Mutating a nanobody against an N-acetyltransferase domain-containing protein

The target, an N-acetyltransferase domain-containing protein: MEIKLYEKQYFDQLCVVMDMARMQELKSENLEPVFVALKEAPYLEYFLSCKIYVAIKKGRLVGFIGFKPGKIEFIYIDPNEQNKGIATKLMEKVITELQRPIRLEVFTNNEQAKALYEKFGFQTIETIIENWSDEYPVKFSQDTMELR

The starting nanobody, numbered sequentially: DVQLVESGGGLVQPGGSLRLSCAASGFTSSIFTMGWFRQAPGKEREFIGAIRTSSGRTYYAISERGRFTISRDNSKNTLYLQMNSLRPEDTAVYYCAAITYPIFYGDDEEAYNYWGQGTLVTVSS

This is the structural model for those sequences.
Amino acid sequence: MEIKLYEKQYFDQLCVVMDMARMQELKSENLEPVFVALKEAPYLEYFLSCKIYVAIKKGRLVGFIGFKPGKIEFIYIDPNEQNKGIATKLMEKVITELQRPIRLEVFTNNEQAKALYEKFGFQTIETIIENWSDEYPVKFSQDTMELR
Amino acid sequence: DVQLVESGGGLVQPGGSLRLSCAASGFTSSIFTMGWFRQAPGKEREFIGAIRTSSGRTYYAISERGRFTISRDNSKNTLYLQMNSLRPEDTAVYYCAAITYPIFYGDDEEAYNYWGQGTLVTVSS
């Protein structure tokens, strides 16, 4: 398995992994109706403005992590490749590169993701409960975690 | 046409107060976050603070010392910045900005997909 910088040749594979993993995440929070495919998302330009590392296994993209100075913006693993240490390897790569403090956001009830972040030393510094949007006024809860 | 139009800038003496307004019009998508930024001469643009439209929750730059207050009038679709105890170093062009998609990080200017043209505030005796 190789971890390397994102290149535009990986865009289609990244979208497939993002859409599958994001849907899995949203279903677990009962937020499935807010799903938007990455290619059609209004945040696509912001998403691609991040620095991105991809995990490649035998020519196939199996996960990726996106970040900015002081922030991890997203991390997604192909649902069929989860629990194989891929997220750990991606986190290790990024944490050595980022200046402290490092912050991330995670759904409050995503216990598996939070356990991973806690192993790296992240601690919850804030929890927010809000409606998703005026158009979809369903409450969700999100933690901000910080590594100092 | 989608527009953010700032107003209320001008010349003010040190210790004075000023309220900036930002009128949003022409948006077909929901606005999720509205924010204020400023750029002093020769400086990088810096985040002041933002408001989540769905909750009214405000948050401010870590460096902000509580002299500025952000509010929003939903009935007029107008964002406000109340600035008190103004100092010469507050002299800058002040920008209103908006995010029309659900993202939680409102302190990164790259997340904002709509920007006003700015209004000049000069603090001088």

All structures and binding outcomes here are computer predictions, not measurements.

What does p.Ser30Arg + p.Ser54Pro, in the binder's CDR1 and CDR2, do to the starting parent?

Prediction: The pair is expected to reduce affinity and is dropped. Arg30 rests against target Ser133, giving up serine's hydrogen bond to target Glu135, while position 54 stays peripheral. The lost bond may matter, but neither mutation is tested alone.

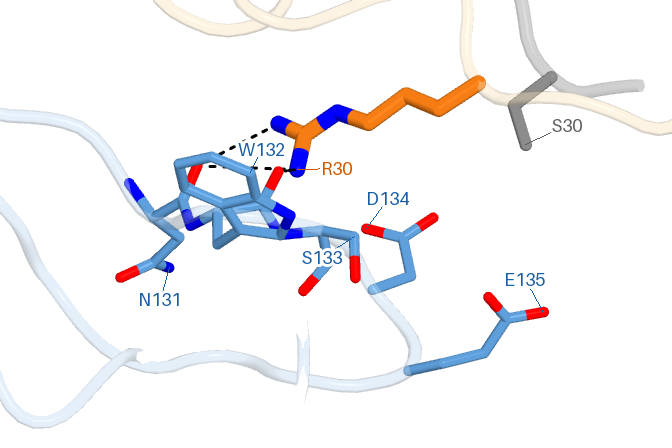
The p.Ser30Arg site, old side chain gray and new orange, with target Ser133 and Glu135 in blue. Here and below, any dashes link polar atoms that lie close in one sampled model; the description keeps to bonds found in a majority of the models.

How does p.Pro102Asn in CDR3 fare?

Prediction: It is predicted to improve binding and becomes the parent. Both residues lie against target Trp132. Binder Ser54 gains a hydrogen bond to target Glu130, while binder Phe104 leaves target Gln142. Removing the rigid proline may let the loop settle differently.

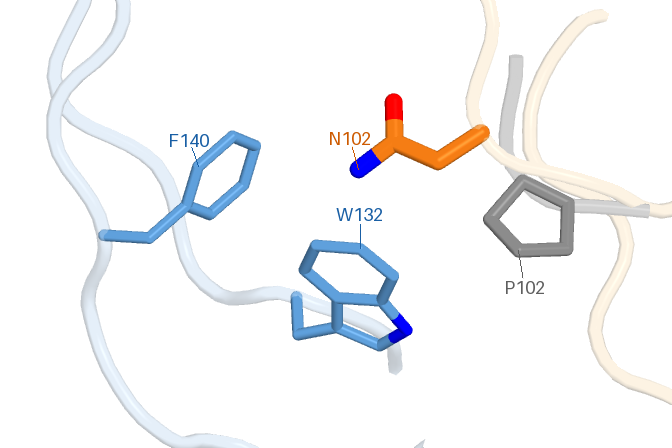
Mutation p.Pro102Asn with target Trp132 and Phe140.

What about removing a CDR3 charge with p.Asp107Ser?

Prediction: Expected affinity hardly moves, so the parent stays. Asp107 only grazes target Lys71 in this parent, so little seems lost when serine makes no lasting contact.

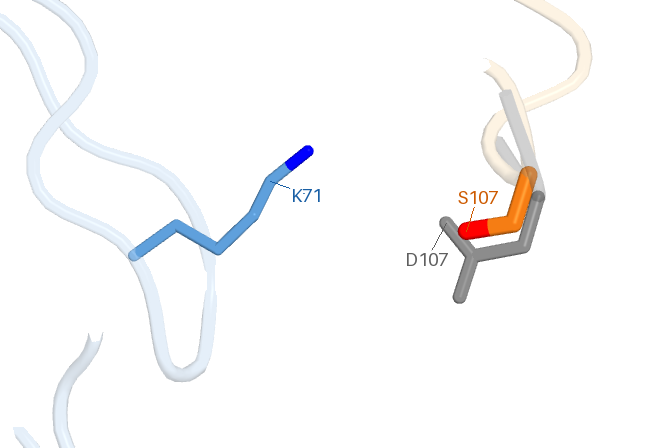
Mutation p.Asp107Ser with target Lys71.

What follows from p.Asn102Tyr + p.Phe104Arg in CDR3?

Prediction: This candidate is expected to enhance affinity, and both mutations carry forward. Tyr102 keeps target Trp132 and reaches target Phe140 and Gln142, hydrogen bonding to the latter. Arg104 retains packing against target Glu105 and Ile128 and takes over binder Arg57's salt bridge to target Glu126. A ring among aromatics and a positive charge among acids both make chemical sense, though their contributions are not separated.

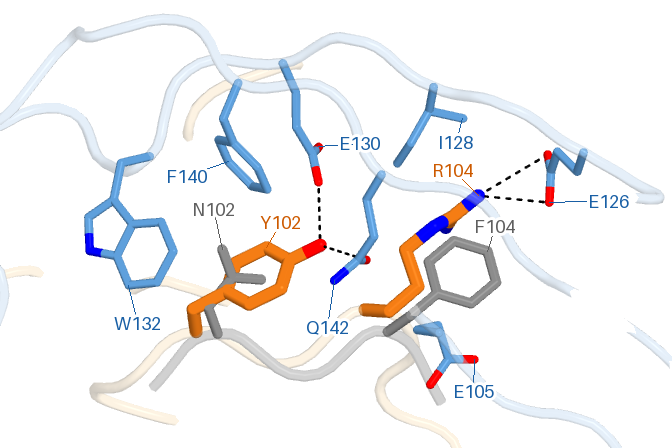
Mutations p.Asn102Tyr + p.Phe104Arg with target Glu126, Trp132, Phe140 and Gln142.

Does p.Asn113Ile in CDR3 make a difference?

Prediction: Modelled binding is about the same, and the parent stands. Either side chain merely brushes target Pro42, and a salt bridge gained between binder Asp107 and target Lys71 brings no evident benefit.

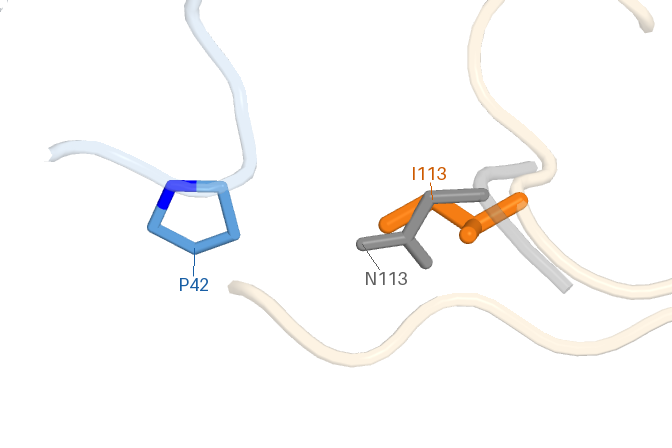
Mutation p.Asn113Ile beside target Pro42.

What happens with the smaller side chain of p.Phe32Thr in CDR1?

Prediction: Affinity is expected to hold level, and Phe32 stays. Threonine largely gives up the ring's packing against target Trp132 and Ser133, suggesting that this contact is dispensable.

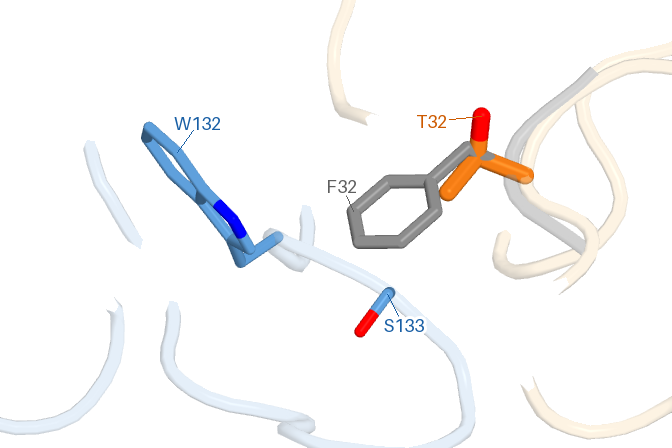
Mutation p.Phe32Thr beside target Trp132 and Ser133.

How does losing a CDR3 hydroxyl through p.Tyr101Phe play out?

Prediction: No real change in binding is predicted, so the parent remains. Phenylalanine still sits against target Pro42 and Tyr43 and adds target Tyr46. The hydroxyl appears unnecessary.

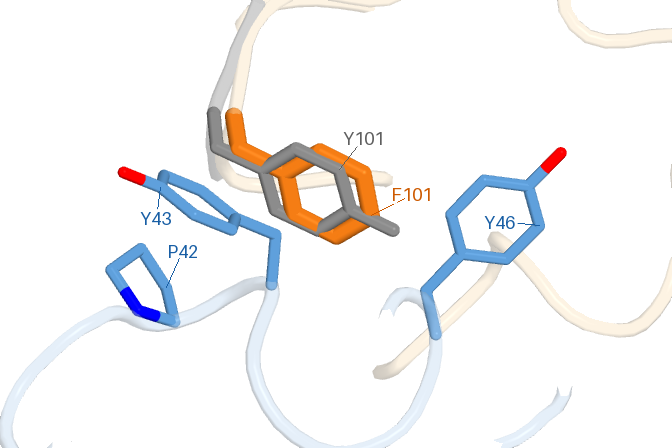
Mutation p.Tyr101Phe with target Pro42, Tyr43 and Tyr46.

What comes of p.Phe32His + p.Ile103Pro, in CDR1 and CDR3?

Prediction: The pair is predicted to impair binding severely and is discarded. His32 keeps little of the packing on target Trp132 and Ser133, Pro103 loses isoleucine's contact with target Tyr46, and the binder shifts. Since position 32 tolerates threonine, proline is the likelier culprit, perhaps by distorting CDR3.

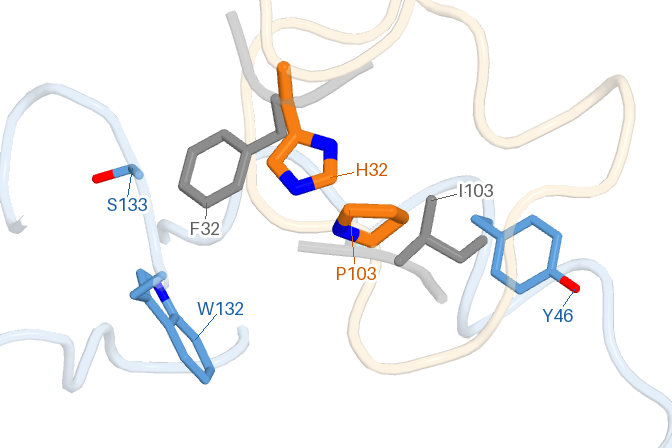
Mutations p.Phe32His + p.Ile103Pro with target Tyr46, Trp132 and Ser133.

And p.Ser54Thr + p.Tyr101Arg, in CDR2 and CDR3?

Prediction: This candidate is expected to reduce affinity sharply, leaving the parent in place. In the parent, Ser54 meets target Asn131 and Ser133, and Tyr101 meets target Pro42 and Tyr43. The candidate cannot be placed reliably on the target, so there are no new contacts to interpret.

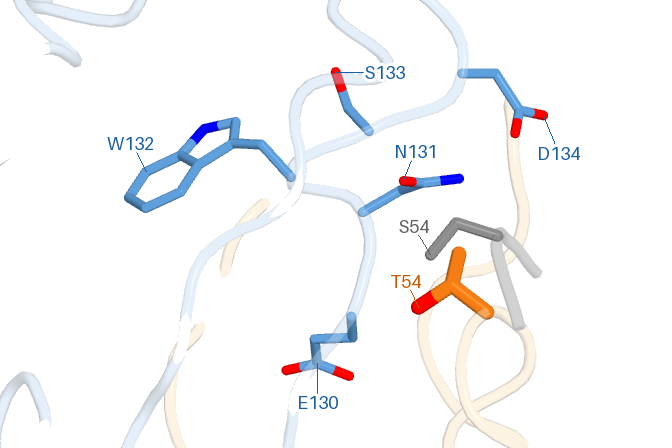
The p.Ser54Thr site with target Asn131 and Ser133.

What does a larger ring do in p.Tyr101Trp?

Prediction: Computed binding stays much the same, and Tyr101 is kept. Like phenylalanine, tryptophan holds target Pro42 and Tyr43 and adds target Tyr46. This patch seems to accept all three rings.

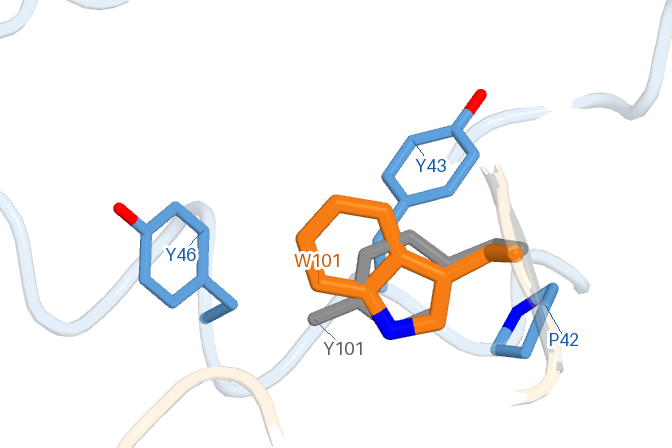
Mutation p.Tyr101Trp with target Pro42, Tyr43 and Tyr46.

How does p.Ser54Asn + p.Arg104Leu compare with the parent?

Prediction: Expected affinity is similar, and neither mutation is adopted. Asn54 keeps the hydrogen bond to target Asn131's backbone and adds one to target Glu130. Leu104 loses the salt bridge to target Glu126 but preserves packing on target Glu105 and Ile128. That bridge may be optional, unless Asn54 compensates.

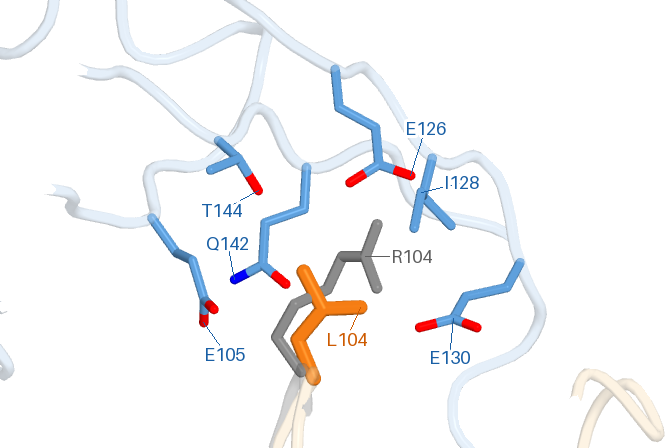
Mutation p.Arg104Leu with target Glu105, Glu126 and Ile128.

What is the effect of p.Phe32Met + p.Ser54Tyr?

Prediction: Impaired binding is predicted, so the parent continues. Met32 keeps target Ser133 but loses target Trp132. Tyr54 lies against target Asn131 and Asp134, hydrogen bonding to the asparagine's side chain instead of its backbone. A bulky ring may suit this loop poorly, though either mutation could be responsible.

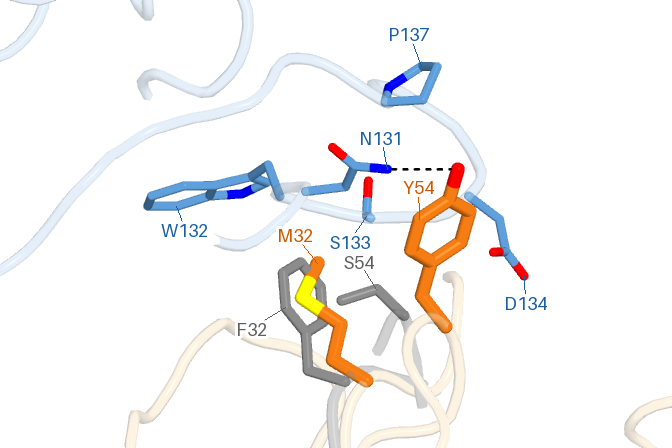
Mutations p.Phe32Met + p.Ser54Tyr with target Asn131 through Asp134.

What if p.Ser54Thr + p.Glu110Ser alters CDR2 and CDR3 together?

Prediction: Binding is predicted to be essentially unchanged, and the parent is retained. Thr54 reproduces serine's contacts. Ser110 loses packing on target Tyr46 and trades a salt bridge with target Lys68 for a hydrogen bond. Tolerance of Thr54 here points to Arg101 as the cause of the earlier collapse.

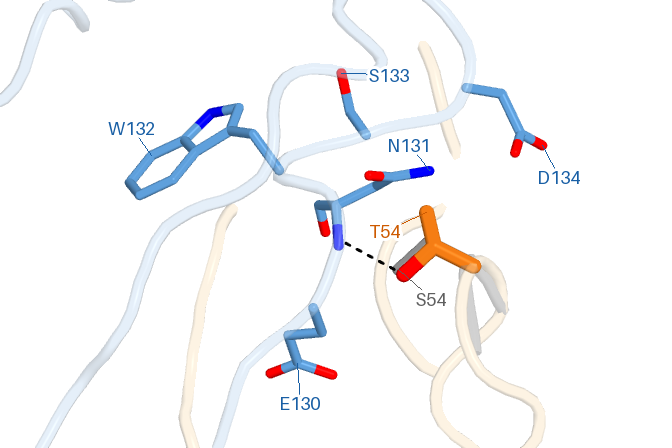
Mutation p.Ser54Thr with target Glu130 through Asp134.

Where does p.Arg52Tyr + p.Arg57Leu in CDR2 lead?

Prediction: It is expected to reduce affinity greatly and is set aside. Both salt bridges to target Glu130 vanish, along with Arg52's hydrogen bonds to the backbone of target Asn131 and Trp132. Leu57 still touches target Ile128, but that packing apparently cannot replace the polar network.

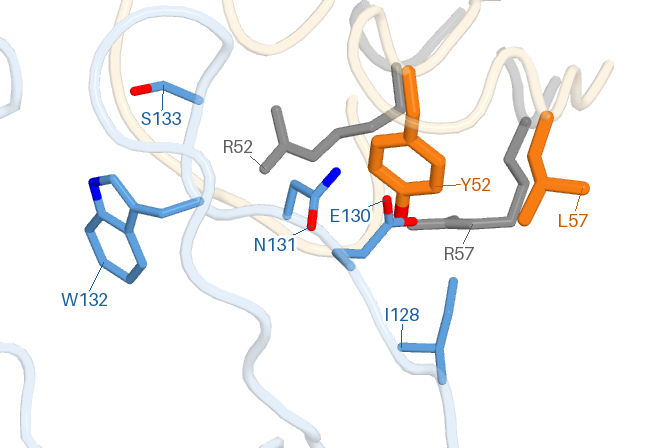
Mutations p.Arg52Tyr + p.Arg57Leu with target Ile128, Glu130 and Trp132.

What if ring and charge trade places in p.Tyr102Arg + p.Arg104Phe?

Prediction: The swap is predicted to impair binding and is not kept. Arg102 loses target Gln142, though it gains a salt bridge to target Glu130 and backbone hydrogen bonds. Phe104 keeps target Glu105 but loses target Glu126 and Ile128. Arg102 may compete with binder Arg52, which loses its bond to target Trp132's backbone.

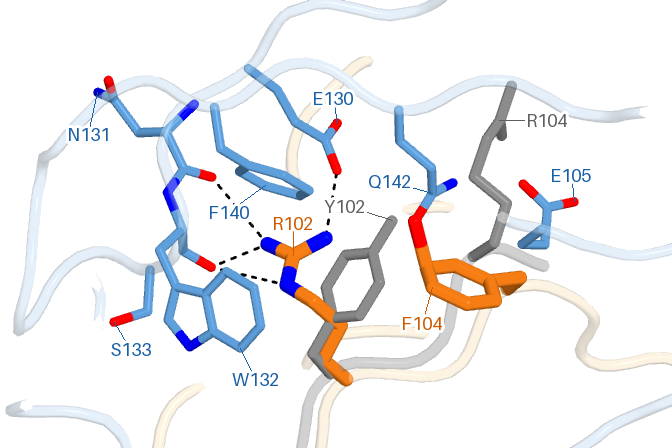
Mutations p.Tyr102Arg + p.Arg104Phe with target Glu105, Glu130, Trp132 and Gln142.

How about p.Ser55Gly + p.Tyr105Leu, in CDR2 and CDR3?

Prediction: Enhanced affinity is expected, making this candidate the parent. Ser55's faint contact with target Glu130 and Tyr105's hydrogen bond to target Glu126 disappear, and neither replacement touches the target steadily. Direct contacts therefore do not explain the gain. The loops may readjust: binder Ser54 moves its hydrogen bond from target Asn131 to Asp134, and binder Arg104 gains one to target Gln142's backbone.

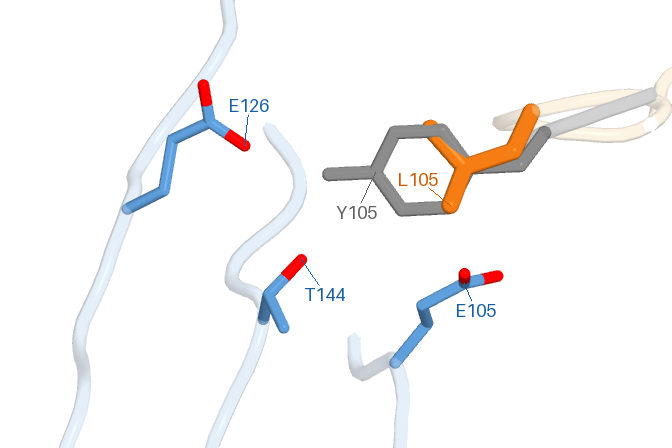
Mutation p.Tyr105Leu with target Glu105, Glu126 and Thr144.

What does p.Arg52Tyr + p.Tyr102Phe do to this parent?

Prediction: The pair is expected to reduce affinity and is left behind. Tyr52 keeps the backbone bonds to target Asn131 and Trp132 but loses the salt bridge to target Glu130. Phe102 keeps its aromatic packing but loses hydrogen bonds to target Glu130 and Gln142. Either polar loss could account for the decline.

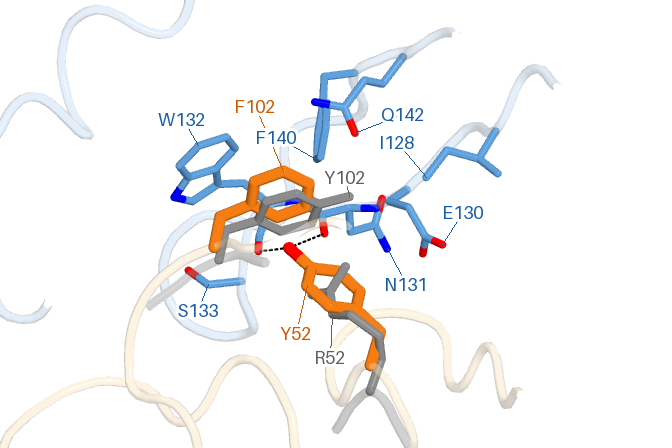
Mutations p.Arg52Tyr + p.Tyr102Phe with target Glu130, Trp132 and Gln142.

The best design overall carries p.Ser55Gly + p.Pro102Tyr + p.Phe104Arg + p.Tyr105Leu. Its interface is confidently modelled, and it is predicted to bind far better than the starting nanobody.

Its sequence: DVQLVESGGGLVQPGGSLRLSCAASGFTSSIFTMGWFRQAPGKEREFIGAIRTSGGRTYYAISERGRFTISRDNSKNTLYLQMNSLRPEDTAVYYCAAITYYIRLGDDEEAYNYWGQGTLVTVSS

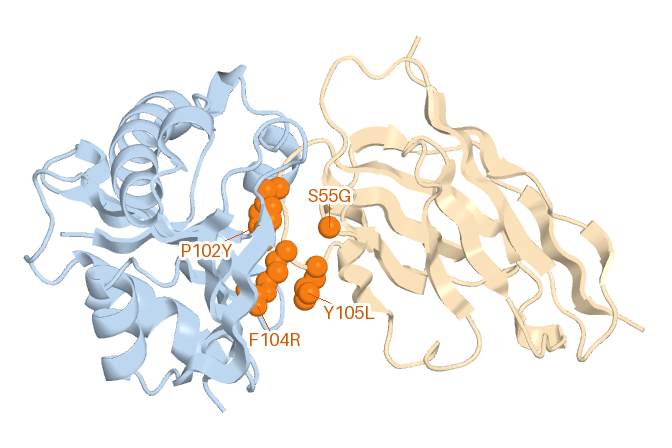
The final complex, target pale blue and binder pale orange, with mutated side chains as orange spheres.

The predictions favor a binder that grips target Glu130 and the adjoining loop from both CDR2 and CDR3. Binder Arg52 and Arg57 pair with that glutamate, while Tyr102 hydrogen bonds to target Glu130 and Gln142 and sets its ring against target Trp132 and Phe140. Binder position 104 suits a side chain spanning target Glu105 and Ile128, with arginine adding a possibly optional salt bridge.

On the other patch, the models favor an aromatic binder residue at 101 against target Pro42 and Tyr43, and Ile103 against target Tyr46. Binder Asp108 and Glu110 pair with target Lys68, although serine appears acceptable at 110. Small polar residues fit binder position 54, and Gly55 with Leu105 seems to help indirectly.

The changes to avoid all come from paired mutations, so individual blame is tentative: removing binder Arg52, especially along with Arg57, or introducing arginine at 30, 101 or 102, proline at 54 or 103, or tyrosine at 54.